Mutations in a nanobody designed against an alphaproteobacterial DNA-binding protein

Target sequence: MNDFSQIPPVYAGIFTADKPPSLIGGQCTSCGAHHFPKPDICPDCLSEVRGADFGQSATIYSVTTVRTRAPLGLPSPYSVALVDLEDVPCRIFALMDPEQAGSFSIGQRVSLHVAPIGVNNEQKACLRPYFSADK

Starting nanobody: QVQLQESGGGLVQPGGSLRLSCAASGTLDPDNPLGWYRQAPGKERELVASIDGVGRTKYAESVEGRFTISRDNVKNTLYLQMNSLKPEDTAMYYCRDRVKDSWGQGTQVTVSS

In silico complex, binder last:
């Protein structure tokens, strides 16, 4: 069993590393819009935004594989995607599992994982959320 | 510097009920998702129930329909009502602001005949 509790997240407050992991985004208290990452105020209507559990399941809307030099110690090639979250009506940009780069398809169901990948802006090891195809 | 203190655990027979409480020494952030977690011996901590800043709740499949999470922002307290308890529910139970990196001491729940 890997224990990642001593490795800091790449950014605080945008995901949990517990089992199961979850993305933490924002939902506007006035217009109901969902935003990721959570902003301080709603960009649509300027009202208060509260932290909401965005879950761990998504469907790929679009995906691309980047074959040039990867930033922040990410492996090359790597895939990124726009995914539609299943638990809230929100499309987000996300890192895909580097071990599966190039194998993703539009419409594929994927799930959230958290693991040490690359480095943060201070060049230190960090936990990153990413989506994998299960099985 | 908020300190969390869990209470309400104990020994109970299968089929029994317990109500766990989580009191904060300061203000729980009403914007943050909160949760109850449990850890059985030899196992990893797992999320049991969560309630987010807009009041949406989620439950682990193993407790769905039996456990209810709630929060009282006036009393600054998080609750877990645990009904129809099973021996599998035996664990140390923890409350947490789900984006924080520290844990309290927890409260023990033991379900045994």
């Amino acid at each position: 069993m890997n224990d990642f509790s001593q490795i800091p997240p790449v950014y605080a407050g945008i995901f949990t590393a517990d089992k199961p992991p979850s993305l933490i985004g924002g939902q506007c208290t006035s217009c109901g819009a969902h935003h990721f990452p959570k902003p301080d105020i709603c960009p649509d209507c300027l009202s208060e935004v509260r932290g909401a559990d965005f879950g761990q399941s998504a469907t790929i809307y679009s995906v691309t594989t980047v074959r040039t030099r990867a930033p922040l110690g990410l492996p090359s090639p790597y895939s990124v995607a726009l995914v539609d979250l299943e638990d809230v009506p929100c499309r987000i940009f996300a890192l895909m599992d580097p071990e599966q780069a190039g194998s993703f398809s539009i419409g594929q169901r994927v799930s959230l994982h958290v693991a040490p990948i690359g480095v943060n802006n201070e060049q230190k090891a960090c936990l990153r959320p990413y989506f994998s195809a299960d099985k | 510097q908020v300190q969390l203190q869990e209470s309400g655990g104990g020994l109970v027979q299968p089929g029994g009920s317990l109500r766990l409480s989580c009191a904060a020494s300061g203000t729980l952030d009403p914007d943050n998702p909160l949760g109850w977690y449990r850890q059985a011996p030899g196992k990893e901590r797992e999320l049991v129930a969560s309630i987010d800043g807009v009041g949406r709740t989620k439950y682990a499949e193993s407790v769905e329909g039996r456990f209810t999470i709630s929060r009282d922002n006036v009393k600054n307290t998080l609750y877990l009502q645990m009904n129809s308890l099973k021996p599998e529910d035996t664990a140390m139970y923890y409350c947490r602001d789900r984006v924080k990196d520290s844990w309290g001491q927890g409260t023990q729940v033991t379900v045994s005949s």

The site comprised target loop residues G13 to S22, K38 and D87, and strand residues including I24, Q27 and V49 to D53. Numbering is sequential along each chain, without an antibody scheme. All structures and binding effects described here were predicted, not measured. Each round mutated the best binder so far, called the baseline.

Round 1 combined D31Y in CDR1 with D52L and R56Y in CDR2. Binder D31 had formed a salt bridge with target R50, while D52 and R56 hydrogen-bonded to the backbone of target D53. The variant was predicted to perform far worse than the baseline. No reliable pose emerged, perhaps because three charged, bonding side chains were removed together.

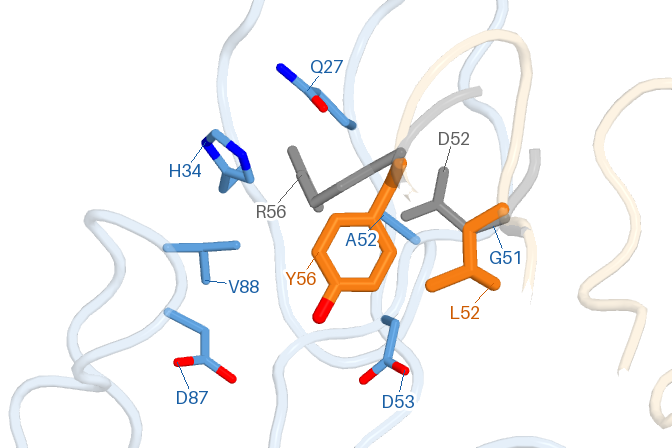
R56Y and D52L overlaid on the baseline pose near target Q27, A52 and D53, with old side chains gray, new ones orange and target residues blue. Throughout, dashed lines are the polar contacts of just the one model drawn; some don't hold up in repeat predictions, and the text doesn't count them.

Round 2 introduced P30Q in CDR1 and G53Q in CDR2. Binder P30 had grazed target R50, and G53 had shared a backbone hydrogen bond with target G51. Predicted affinity moved sharply downward. The binding mode was uncertain; such a close backbone approach may leave no room for glutamine.

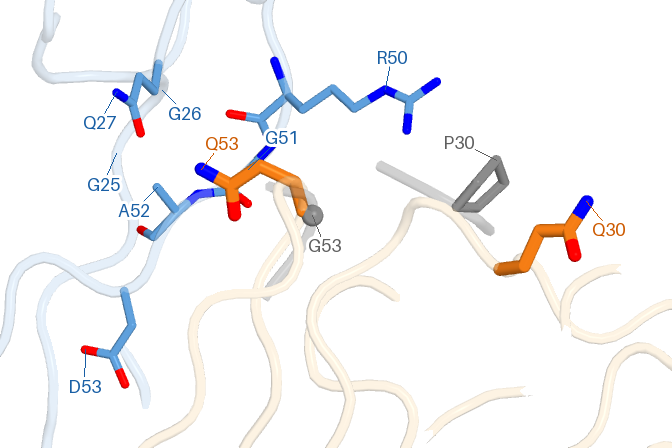
G53Q and P30Q overlaid on the baseline pose near target R50 and G51.

Round 3 paired D31E, at the salt bridge to target R50, with V54Y, at a CDR2 valine resting against target Q27. The complex was predicted to form far less readily, and no dependable pose was found. Charge was conserved, so added length or bulk may have been responsible.

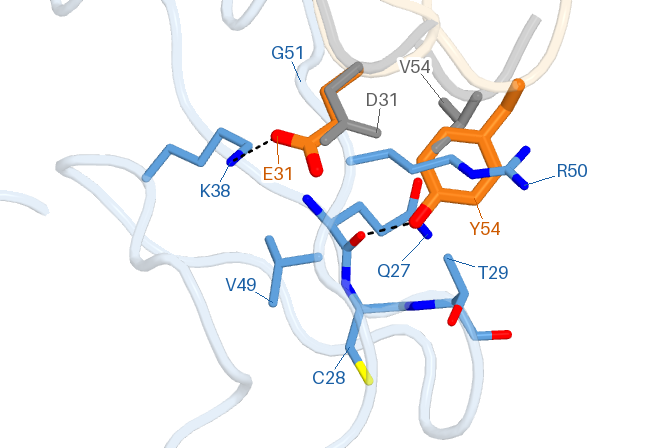
D31E and V54Y near target Q27, K38 and R50.

Round 4 tested V54T and R56Q. Binder V54 had leaned on target Q27, and R56 had hydrogen-bonded to Q27 and the D53 backbone. The variant performed better in the prediction and became the baseline. T54 lay against target R50 and A52 and bonded backbone to backbone with G51, while Q56 only brushed target D53. Closer pairing with the strand may have outweighed the lost arginine bonds.

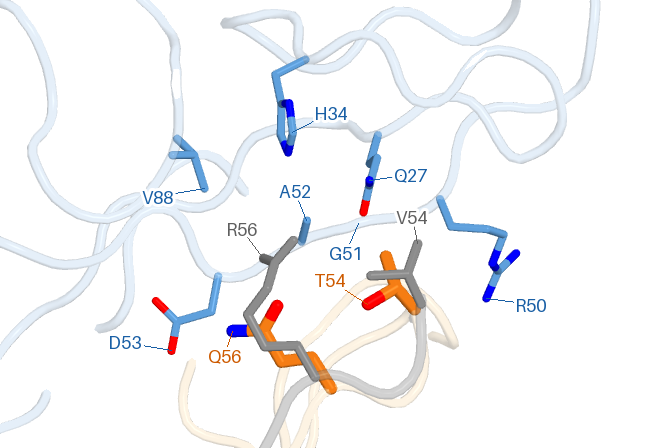
V54T and R56Q near target Q27 and R50 to D53.

Round 5 combined L34M in CDR1 with V99F and D101I in CDR3. Binder L34 had made no consistent contact, V99 had skimmed target F15, T16 and I24, and D101 had rested on target S5. Computed affinity moved upward, and all three were retained. F99 packed against target G13, F15, T16 and I24, whereas M34 stayed out of contact and I101 remained on S5. Binder D31 and K58 also gained packing. The aromatic ring plausibly covered this largely nonpolar patch better, although its effect was not isolated.

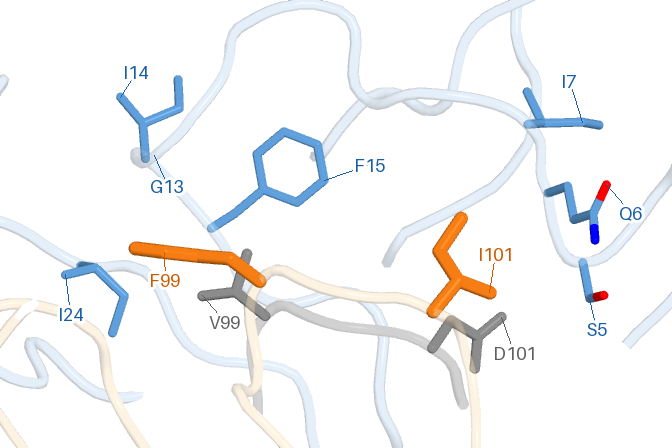
V99F and D101I near target S5, G13, F15 and I24.

Round 6 made S50F and D52N in CDR2. Binder S50 had lightly touched target D53, and D52 had packed on target A52 and D53 and bonded to the latter's backbone. The modelled complex formed far less readily. The binder adopted another pose, with F50 on target D87, V88 and P89 and N52 on D84, suggesting that the original arrangement could not accommodate the pair.

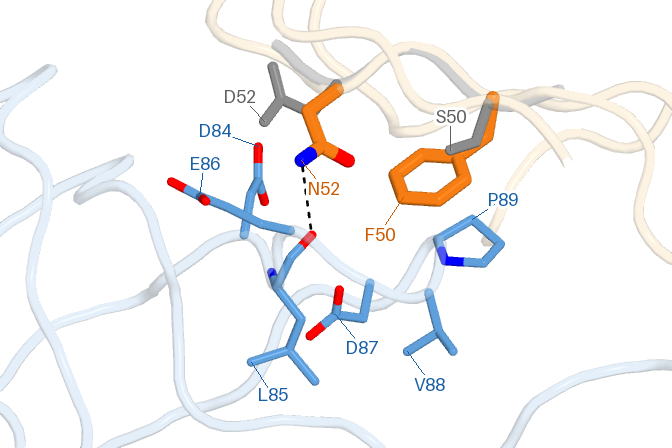
D52N and S50F near target D84 to P89, with the old binder overlaid on the new pose.

Round 7 examined R98L and F99V in CDR3. Binder R98 had formed salt bridges with target D18 and D53 and hydrogen bonds with T16 and the P20 backbone, while F99 covered the nonpolar patch. Predicted performance was far below the baseline. L98 only grazed target T16 to D18, and V99 kept only G13. Binder R96 gained a bridge to target D18, but K58 lost its bridge to D87. Stripping both polar bonds and packing probably explained the drop.

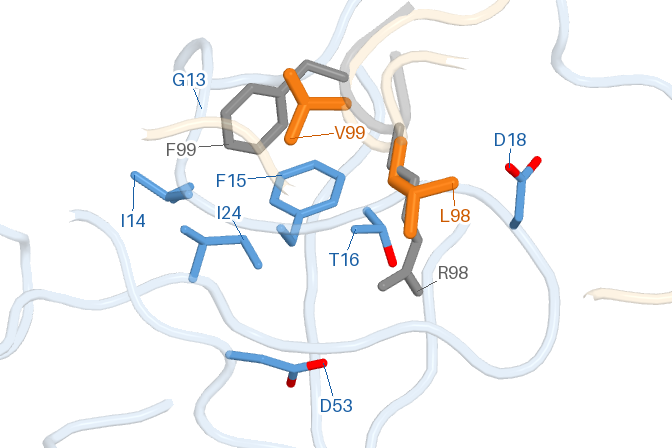
R98L and F99V near target G13, T16, D18 and D53.

Round 8 joined G53R with F99L. Binder G53 had bonded through its backbone to target R50 and G51, and F99 had spanned the patch around target F15. Expected affinity fell steeply, leaving no credible pose. Crowding at position 53 was again a possible cause.

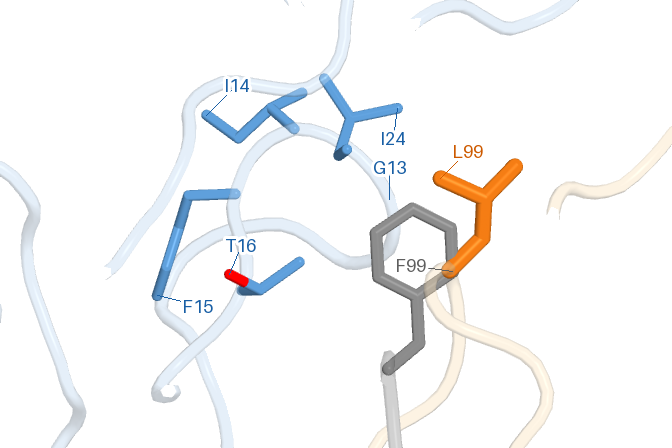
F99L near target G13, F15, T16 and I24.

Round 9 applied Q56K, where the glutamine had just reached target D53, and R98L, at the arginine bridging target D18 and D53. The complex was computed to form far less readily, and its geometry was unresolved. A lysine at 56 apparently could not compensate for the missing arginine.

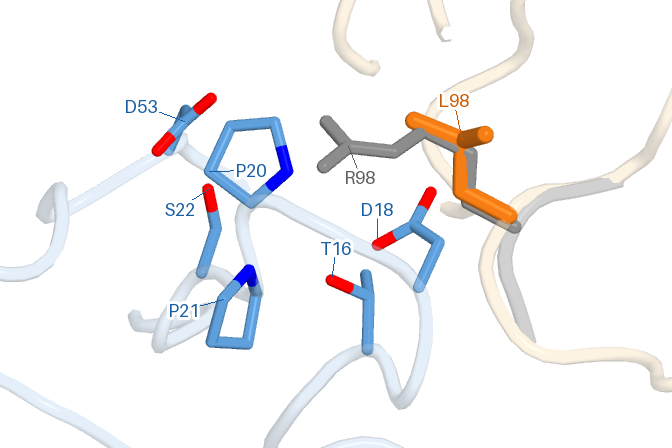
R98L overlaid on the baseline pose near target T16, D18 and D53.

Round 10 carried G53S, at the glycine bonded to target R50 and G51, and I101N, at the isoleucine touching target S5. The variant was predicted to perform far worse and could not be placed with confidence. Even serine may have been too large at 53, though I101N could have contributed.

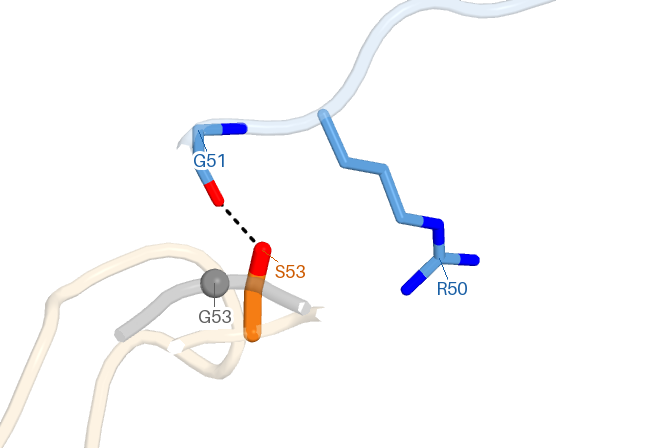
G53S near target R50 and G51.

Round 11 combined D31R and G53T. Binder D31 had bridged target K38 and R50, and G53 had lain along R50 and G51. Modelled affinity moved far downward, with no settled pose. Arginine would face two positive charges, and threonine would probably crowd the strand.

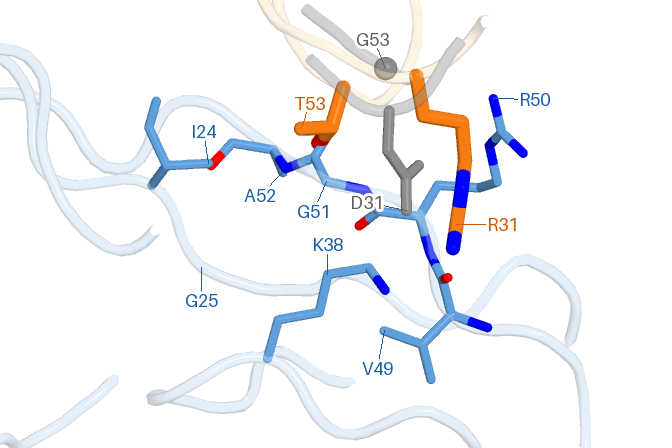
D31R and G53T overlaid on the baseline pose near target K38, R50 and G51.

Round 12 paired Q56S with F99V. Binder Q56 had been in marginal contact with target D53, and F99 had packed on target G13, F15, T16 and I24. The predicted complex formed less readily. S56 made no lasting contact and V99 reached only G13, so reduced nonpolar coverage was the likelier cause.

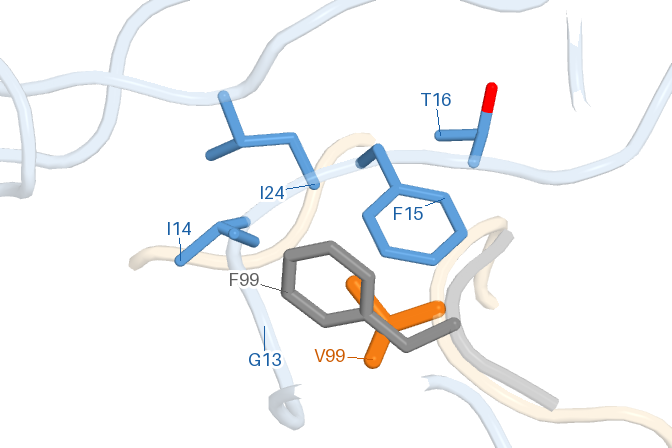
F99V near target G13, F15, T16 and I24.

Round 13 introduced P30S in CDR1 and R96G in CDR3. Binder P30 had bonded through its backbone to target R50, and R96 had grazed target D18. The variant was predicted to outperform the baseline and replaced it. S30 kept the backbone bond and added a side-chain hydrogen bond to R50, a plausible source of the gain. G96 had no stable contact, and binder I101 left target S5.

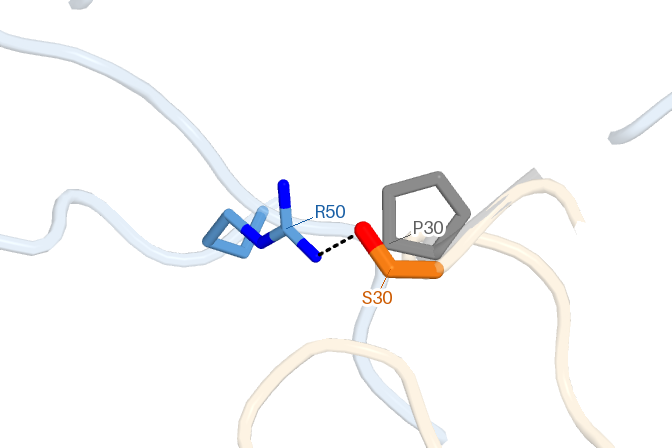
P30S near target R50.

Round 14 tested D31N, T54F and F99L. Binder D31 had bridged target K38 and R50, T54 had packed on R50 and A52, and F99 had covered the nonpolar patch. Predicted affinity moved downward. N31 retained a bond to the target G51 backbone but no salt bridges, F54 lay on target Q27, T29 and R50, and L99 touched only G13 and T16. Binder S30 and G53 also lost their bonds to R50. The weakened network around R50 and the thinner packing probably both mattered.

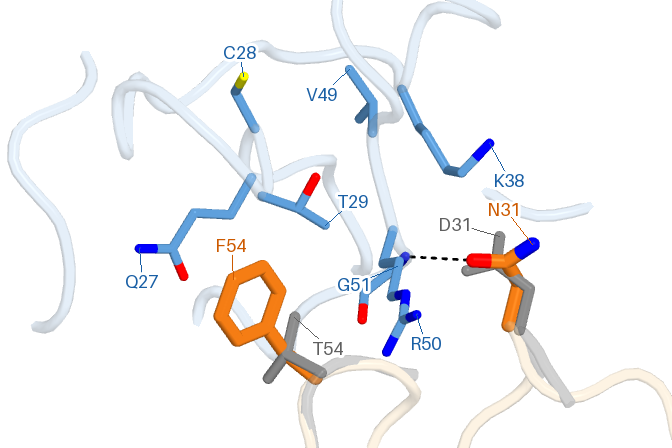
T54F and D31N near target Q27, T29, K38 and R50.

Round 15 combined G53Q, at the glycine against target R50 and G51, with R98K. Binder R98 had bonded to target T16, D18, P20, S22 and D53. The complex was expected to form far less readily, and no trustworthy pose resulted. Lysine keeps the charge but offers fewer hydrogen bonds, although G53Q alone might have sufficed.

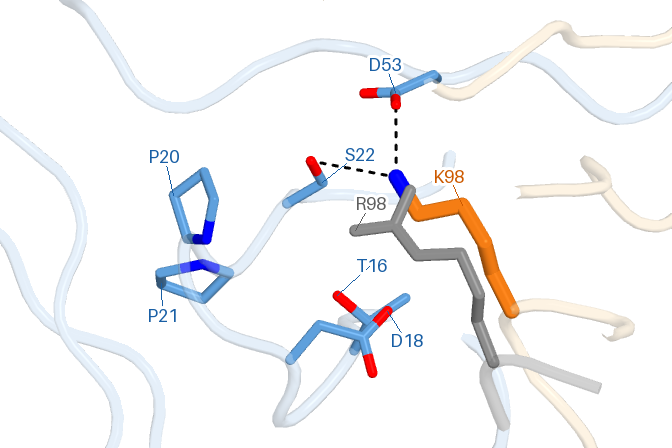
R98K near target T16, D18, S22 and D53.

Round 16 made D31Q and R98W, replacing the binder's partners for target K38 and R50 and for target D18 and D53, respectively. Computed performance was far worse than the baseline, without a well-defined pose. Neither neutral replacement could have maintained those salt bridges.

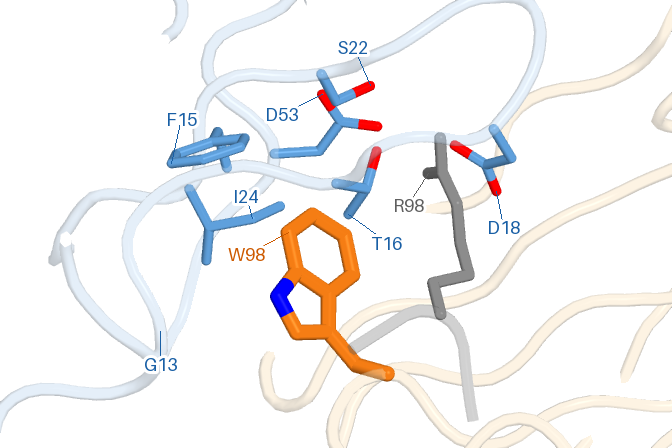
R98W overlaid on the baseline pose near target T16, D18 and D53.

The best design came from round 13 and carried P30S, L34M, V54T, R56Q, R96G, V99F and D101I. It was predicted to bind far better than the starting nanobody, with a confidently modelled interface.

Final nanobody: QVQLQESGGGLVQPGGSLRLSCAASGTLDSDNPMGWYRQAPGKERELVASIDGTGQTKYAESVEGRFTISRDNVKNTLYLQMNSLKPEDTAMYYCGDRFKISWGQGTQVTVSS

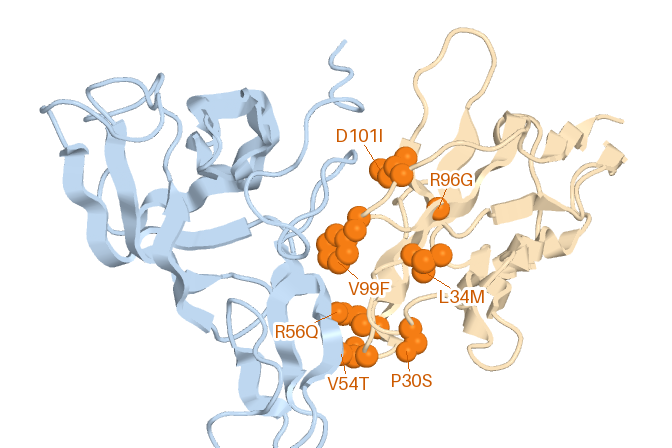
The final complex, with the target pale blue, the binder pale orange and side chains differing from the start as orange spheres.

Overall, the predictions favored compact binder residues along the target's R50 to D53 strand: hydrogen-bonding S30, acidic D31 facing K38 and R50, and D52, G53 and T54 close to the backbone. In CDR3 they favored arginine at 98, between target D18 and D53, and phenylalanine at 99, over F15 and I24. Binder K58 paired with target D53 and D87, P33 packed on I24, and framework Y37, E44 and L47 met D18, K19 and P20, respectively; none of these five was varied. Because mutations always came in groups, individual effects remained inferences. The predictions argued against any side chain at binder position 53, replacement of D31, D52 or R98, aromatic bulk at 50 or 54, and smaller residues at 99.